# Mutating a minibinder against a SnoaL-like protein

The target was a SnoaL-like domain-containing protein from Actinomycetes.

Target sequence: MLPRPNELLARYVALWNETDAQRRRDMVHALYAPDCTYVFYRKDPIRGHAALLEQLAYTHQVYGPMGYEFRSSNNATGHHDVVRFNWVMVSAASGEMEMSGQDIVVLAEDGRIQADYQFHDRMPSSFVYNDGYEEHGVAVRAAQPRRTGVAGP

Starting binder sequence: PNFDELEAELKDLKRRAEKAVAEGAPEKVYQKLLDDEEKVLLQHGQRAKRVKDEAERTGDKKMMRELQAAIKRLMGVNREFMNILLQVQ

The two are predicted to dock like this:
């Protein structure tokens, strides 16, 4: 049974925010197929759980000290065995969006991720984070980053 | 906290990225630029963490505010660097 798109996105975001190595291992085993491929922006594709866990640990070492966290855009949609969604990286202190991007994932028959293709947005993005999409997306333009992110946590 | 060295390194990476795009550099150059940016962040991130931990331990709210402001400024430069790389395939 394939997962609901926004439930998959929530699990993805939780994984990337998890600082405990053993919990990350359990999450990767549950979320990714054992022979998964992950294509990070401008990196050689990585394969399998061990390589993905190494990359997760590295990302925490690089960005964790800078006080950033990932948040769900709550905008995942899917069809066939493919799901696409956005993610944001925000300052935990101010809630300001520092980066955003999109992943396109291909699911295995058991609903685990078989392949994950990651893209980054140019900033400032027309994609405005607000803890999830409004139904039509139009309302989120009123909280534009140019106004210094006054709608932060 | 003084992060002038980190800011200078990020600005140099930005300049190198601008040159690489202007010259039509091959993919390996962009991969190395990204790797170098991550190494710079990693090297200075440990110092930023030590400053944060000390400010928390001593209750130094002024130092905490200064650290947060410095990080925000530095990540602005880093965002500009990433935007340059994102101009090319």
């Amino acid at each position: 049974m394939l997962p609901r798109p926004n439930e998959l996105l929530a699990r993805y975001v939780a994984l990337w925010n998890e600082t405990d190595a053993q919990r990350r291992r359990d999450m990767v085993h549950a979320l990714y197929a054992p022979d998964c491929t992950y294509v990070f922006y401008r990196k050689d594709p990585i394969r399998g759980h061990a390589a993905l866990l190494e990359q997760l640990a590295y990302t925490h070492q690089v960005y964790g000290p800078m006080g950033y966290e990932f948040r769900s855009s709550n905008n995942a949609t899917g069809h066939h065995d493919v799901v696409r969604f956005n993610w944001v990286m925000v300052s935990a202190a101010s809630g300001e969006m520092e980066m955003s991007g999109q992943d396109i994932v291909v699911l295995a028959e058991d609903g685990r991720i078989q392949a994950d293709y990651q893209f980054h947005d140019r900033m400032p993005s027309s994609f405005v984070y607000n803890d999830g999409y409004e139904e039509h997306g139009v309302a989120v333009r009123a909280a534009q980053p140019r106004r210094t992110g006054v709608a932060g946590p | 906290p003084n992060f002038d060295e980190l800011e200078a390194e990020l600005k140099d990476l930005k300049r190198r990225a601008e040159k690489a795009v202007a010259e039509g550099a091959p993919e390996k150059v962009y991969q190395k630029l990204l790797d170098d940016e991550e190494k710079v962040l990693l090297q200075h991130g440990q110092r930023a963490k030590r400053v944060k931990d000390e400010a928390e331990r001593t209750g130094d709210k002024k130092m905490m505010r200064e650290l947060q402001a410095a990080i925000k400024r530095l990540m602005g430069v880093n965002r500009e660097f990433m935007n340059i790389l994102l101009q090319v395939q």

All structures and binding outcomes described here came from a predictive model, and none was measured.

## 1. K39Q + L86E

Given K39Q + L86E, the binder was predicted to bind about as well as before, so the starting design remained the incumbent. K39, in binder helix 2, had only grazed target Y58, and glutamine made no lasting contact. L86, in helix 3, had rested against target Y41, H120 and R122, which glutamate only brushed. Trading a hydrophobic contact for a charge might seem costly, but the binder shifted and its E38 gained a backbone hydrogen bond with target Y58, which may have compensated.

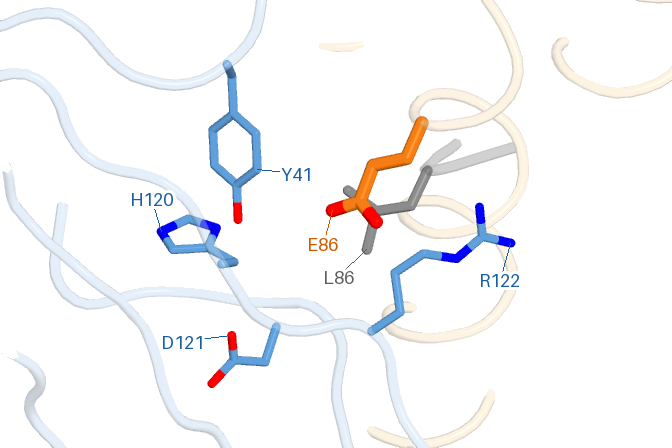
L86E near target Y41, H120, D121 and R122, with the old side chain gray, the new one orange and target residues blue. The close-ups each come from a single predicted structure, whose polar contacts are dashed; a bond that most other predictions lack is treated as absent in the text.

## 2. F3L + D36E

When F3L + D36E was applied, predicted binding went up, and this variant became the incumbent. Neither position 3 in helix 1 nor position 36 in helix 2 held a contact with the target, before or after. The interface changed elsewhere: binder D35 gained a salt bridge to target K43, and binder E38 and L42 made new contacts with target Y58, while a few others disappeared. The effect was presumably indirect, perhaps through the seating of the helices, and neither mutation could be credited alone.

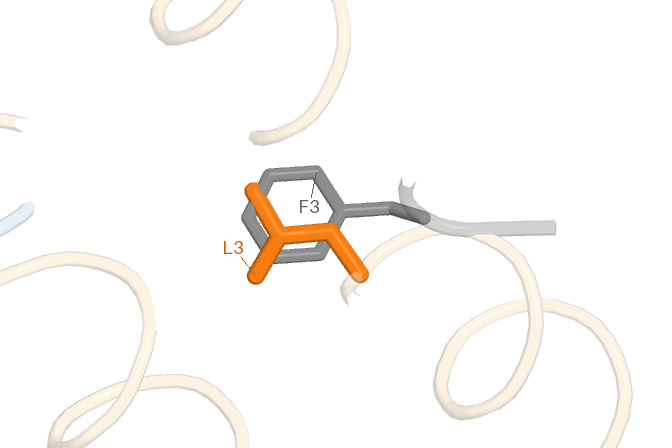
F3L, with the old binder superimposed on the new pose and no target residue near enough to draw.

## 3. K49F + N83R

The model estimated that K49F + N83R diminished binding, and the pair was dropped. In binder helix 2, K49 had lain against target P65, a contact phenylalanine did not maintain. In helix 3, N83 had touched target R122 and hydrogen-bonded to the backbone of M123, whereas arginine merely skimmed M123. A positive charge near target R122 may have been unwelcome, but both mutations removed contacts, so either could have been responsible.

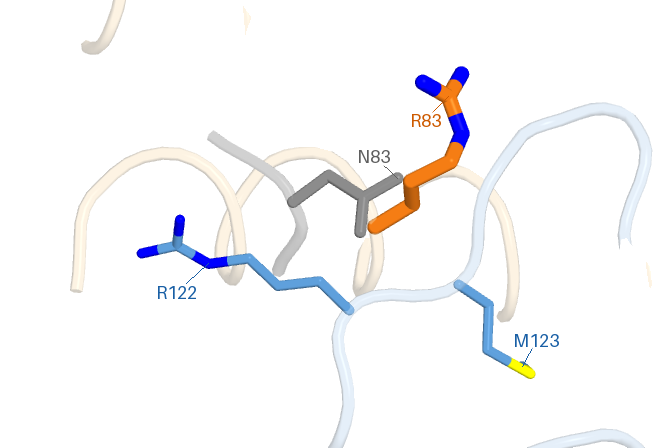
N83R beside target R122 and M123.

## 4. G45I

Upon G45I, the complex was predicted to form far less readily, and the incumbent stood. G45, in binder helix 2, had sat just within reach of target Q61, V62 and P65. Isoleucine pressed against V62 and P65, and binder E38 lost its backbone hydrogen bond with target Y58. The added contact probably amounted to crowding. Glycine, having no side chain, lets two helices approach closely, and a branched residue can wedge them apart.

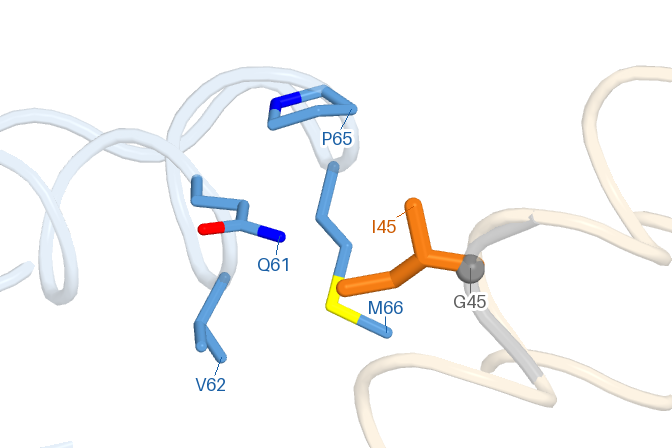
G45I near target Q61, V62, P65 and M66, with the old binder superimposed on the new pose.

## 5. G45L + R79M

With G45L + R79M in place, computed binding fell sharply, and neither mutation was kept. Leucine met target V62 and M66, and, as with isoleucine, the bond between binder E38 and target Y58 vanished. In helix 3, R79 had formed a salt bridge with target E98 and touched M123; methionine contacted M99 instead. Binder L85 and V88 also lost backbone hydrogen bonds to target Y41 and R42, respectively. Crowding at position 45 would explain both variants tried there, so the separate cost of losing R79 remained unknown.

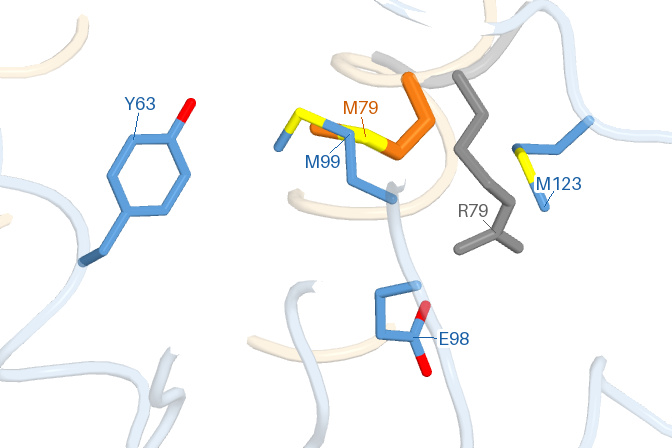
R79M among target Y63, E98, M99 and M123.

## 6. I71V

Variant I71V, assessed against the target, showed a gain in predicted affinity and became the incumbent. Isoleucine at this position in binder helix 3 had contacted target M66, while valine reached both M66 and Y68. Valine keeps the branched, hydrophobic character with one carbon fewer, which may have let the helix settle more snugly against the methionine and the aromatic ring.

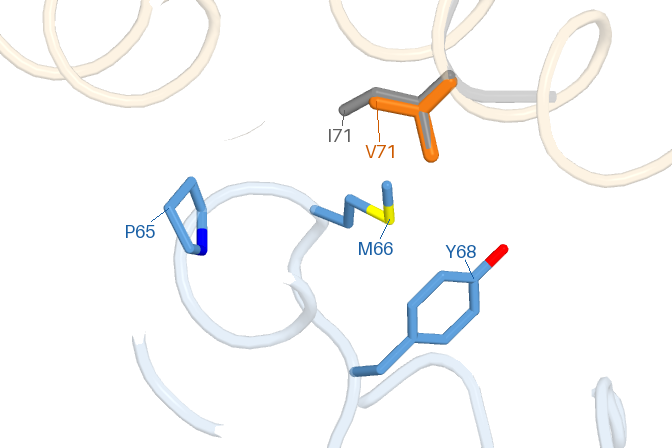
I71V next to target P65, M66 and Y68.

## 7. L41M

Given L41M, the binder was expected to bind much as it already did, and leucine was retained. Both side chains reached from binder helix 2 to target V62. Binder M75 picked up a contact with target Y63, without evident benefit. Branched leucine and flexible methionine are similar in size, and apparently either could cover this hydrophobic spot.

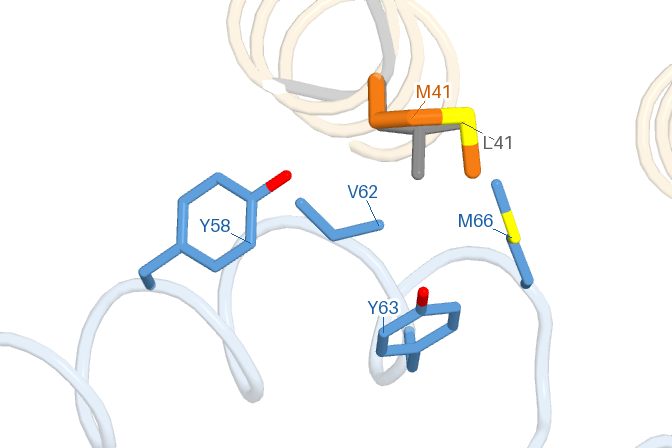
L41M among target Y58, V62, Y63 and M66.

## 8. E38H

When E38H was applied, modelled binding stayed flat, leaving the incumbent unchanged. E38, in binder helix 2, had lain against target K43 and Y58, with a salt bridge to the first and a backbone hydrogen bond with the second. Histidine preserved all of this except the salt bridge. That suggested the charge pair added little, as often happens where water competes for both partners.

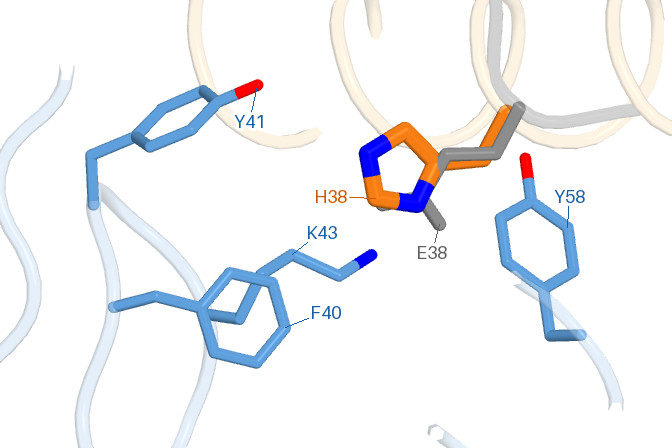
E38H among target F40, Y41, K43 and Y58.

## 9. L74V

The model estimated that L74V did not appreciably change binding, so it was set aside. Leucine and valine alike made only glancing contact from binder helix 3 to target M66, and binder M75 again gained a contact with target Y63. Unlike position 71, this site seemed too peripheral for a smaller side chain to matter.

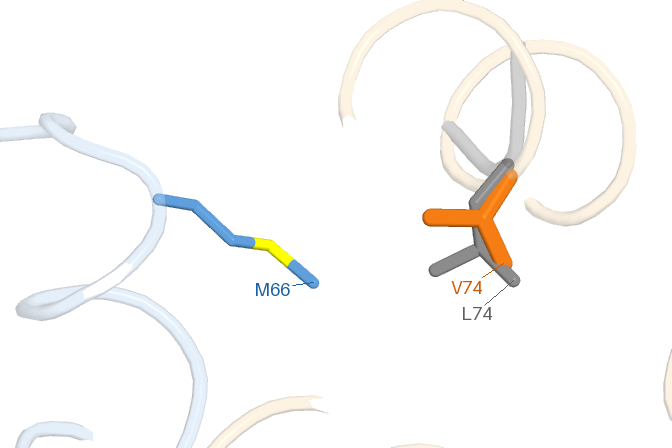
L74V near target M66.

## 10. H44F

Upon H44F, the complex was predicted to form more readily, and the mutation joined the incumbent. Both rings lay against target M66 from binder helix 2, but histidine is polar, whereas phenylalanine offers a nonpolar face well suited to methionine. That better chemical match plausibly explained the gain. Nearby, binder L42 also recovered a contact with target V62.

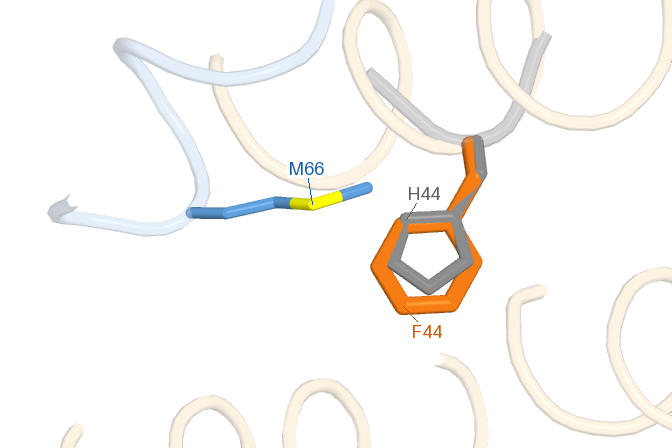
H44F beside target M66.

## 11. L42M + M75Q

With L42M + M75Q in place, predicted binding fell steeply, and the incumbent was kept. At position 42 in binder helix 2, methionine touched the same target residues as leucine had: Y58, Q61 and V62. In helix 3, M75 had nestled among target Y63, M66, Y68 and E98, but glutamine held on to only Y68 and E98. Binder Q31 and E38 also lost hydrogen bonds. A polar amide in a largely hydrophobic patch was the likelier culprit, although neither mutation was tested alone.

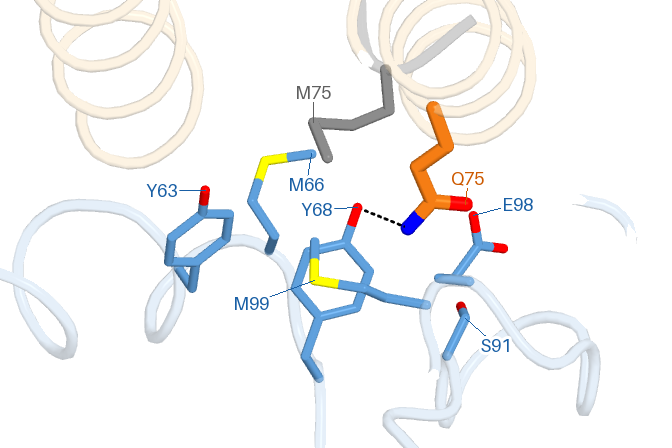
M75Q among target Y63, M66, Y68, S91, E98 and M99.

## 12. K52Q

Variant K52Q showed essentially no change in computed affinity and was not carried forward. Lysine in binder helix 2 had scarcely reached target P65, and the same was true of glutamine. With no salt bridge to the target at stake, removing the charge probably had little to disturb.

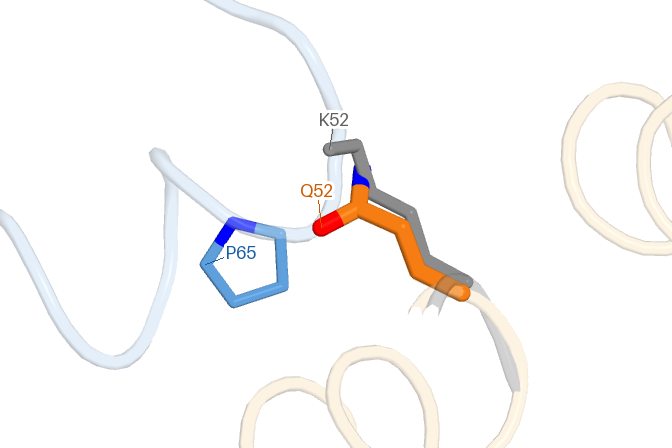
K52Q near target P65.

## 13. E38Q

Given E38Q, the binder was predicted to bind no differently, and glutamate stayed. Glutamine replaced the salt bridge to target K43 with a hydrogen bond, while keeping both the packing and the backbone hydrogen bond with target Y58. Together with E38H, this implied that binder position 38 did not need a negative charge, at least while the Y58 contacts survived.

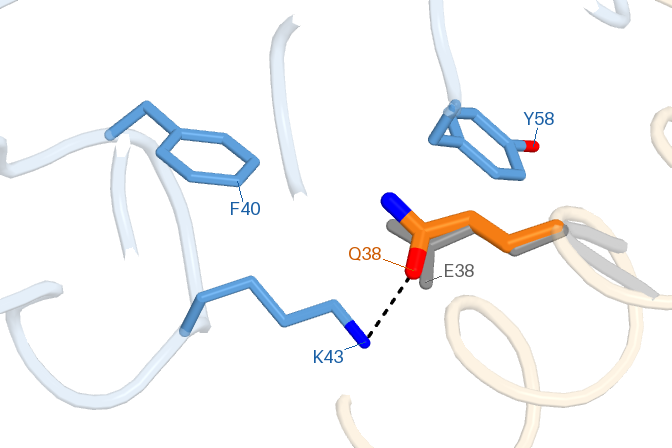
E38Q beside target F40, K43 and Y58.

## 14. E27G + N83L

When E27G + N83L was applied, predicted binding held steady, and the incumbent remained. Glycine in binder helix 2 gave up the salt bridge from E27 to target R42, but binder E37 formed one in its place. In helix 3, leucine exchanged the hydrogen bond from N83 to the target M123 backbone for nonpolar contact with R122. Both original bonds thus looked replaceable, although a gain from one mutation could have masked a loss from the other.

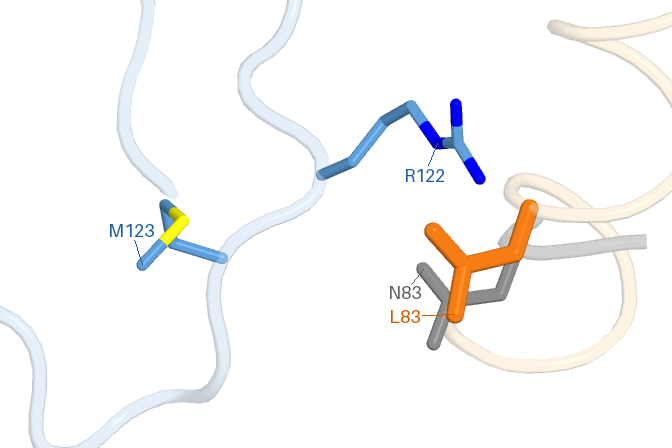
N83L beside target R122 and M123.

## 15. L34I + L85Q

The model estimated that L34I + L85Q left binding roughly unchanged, and the pair was not adopted. In binder helix 2, L34 had touched target Y41 and K43, while isoleucine touched Y41 and R42. In helix 3, position 85 had made backbone hydrogen bonds with target Y41 and R42; glutamine kept the one with R42 and leaned against both residues. Binder M82 gained contacts with target M99 and H120, and binder D35 lost its salt bridge to target K43. These exchanges may simply have balanced out.

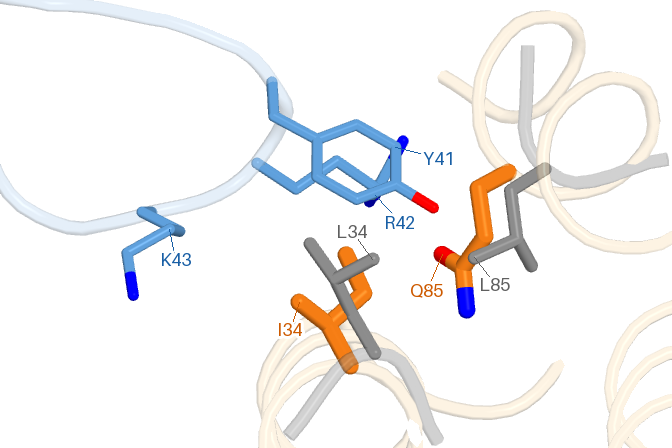
L85Q and L34I around target Y41, R42 and K43.

## The resulting design

The best design carried F3L + D36E + H44F + I71V. It was predicted to bind far better than the starting binder, with a confidently modelled interface.

Final binder sequence: PNLDELEAELKDLKRRAEKAVAEGAPEKVYQKLLDEEEKVLLQFGQRAKRVKDEAERTGDKKMMRELQAAVKRLMGVNREFMNILLQVQ

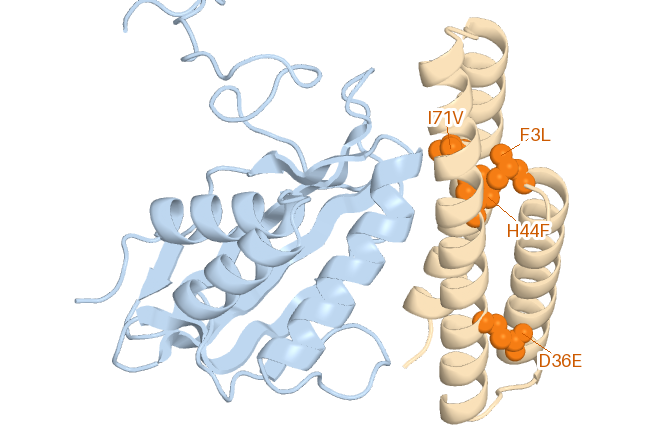
The whole final complex, with the target pale blue, the binder pale orange and side chains that differ from the start shown as orange spheres.

## What this target wants from a binder

The predictions favored a close, nonpolar fit to target V62, Y63, M66 and Y68. On the binder, that meant phenylalanine at 44, compact valine at 71, leucine or methionine at 41, and probably hydrophobic residues at 42 and 75. Glycine was favored at 45, where both bulky replacements appeared in much poorer variants.

The target's Y41–K43 loop was held by binder residues from E27 to E38 and from M82 to V88, partly through backbone hydrogen bonds. Predictions here were more forgiving: position 38 accepted glutamate, glutamine or histidine, each in contact with target Y58. Binder K49 against target P65 and R79 paired with target E98 would be prudent to keep, although each was replaced only alongside another mutation.

Above all, the predictions argued against bulk at binder position 45 and, less certainly, against a polar side chain at 75 or arginine at 83.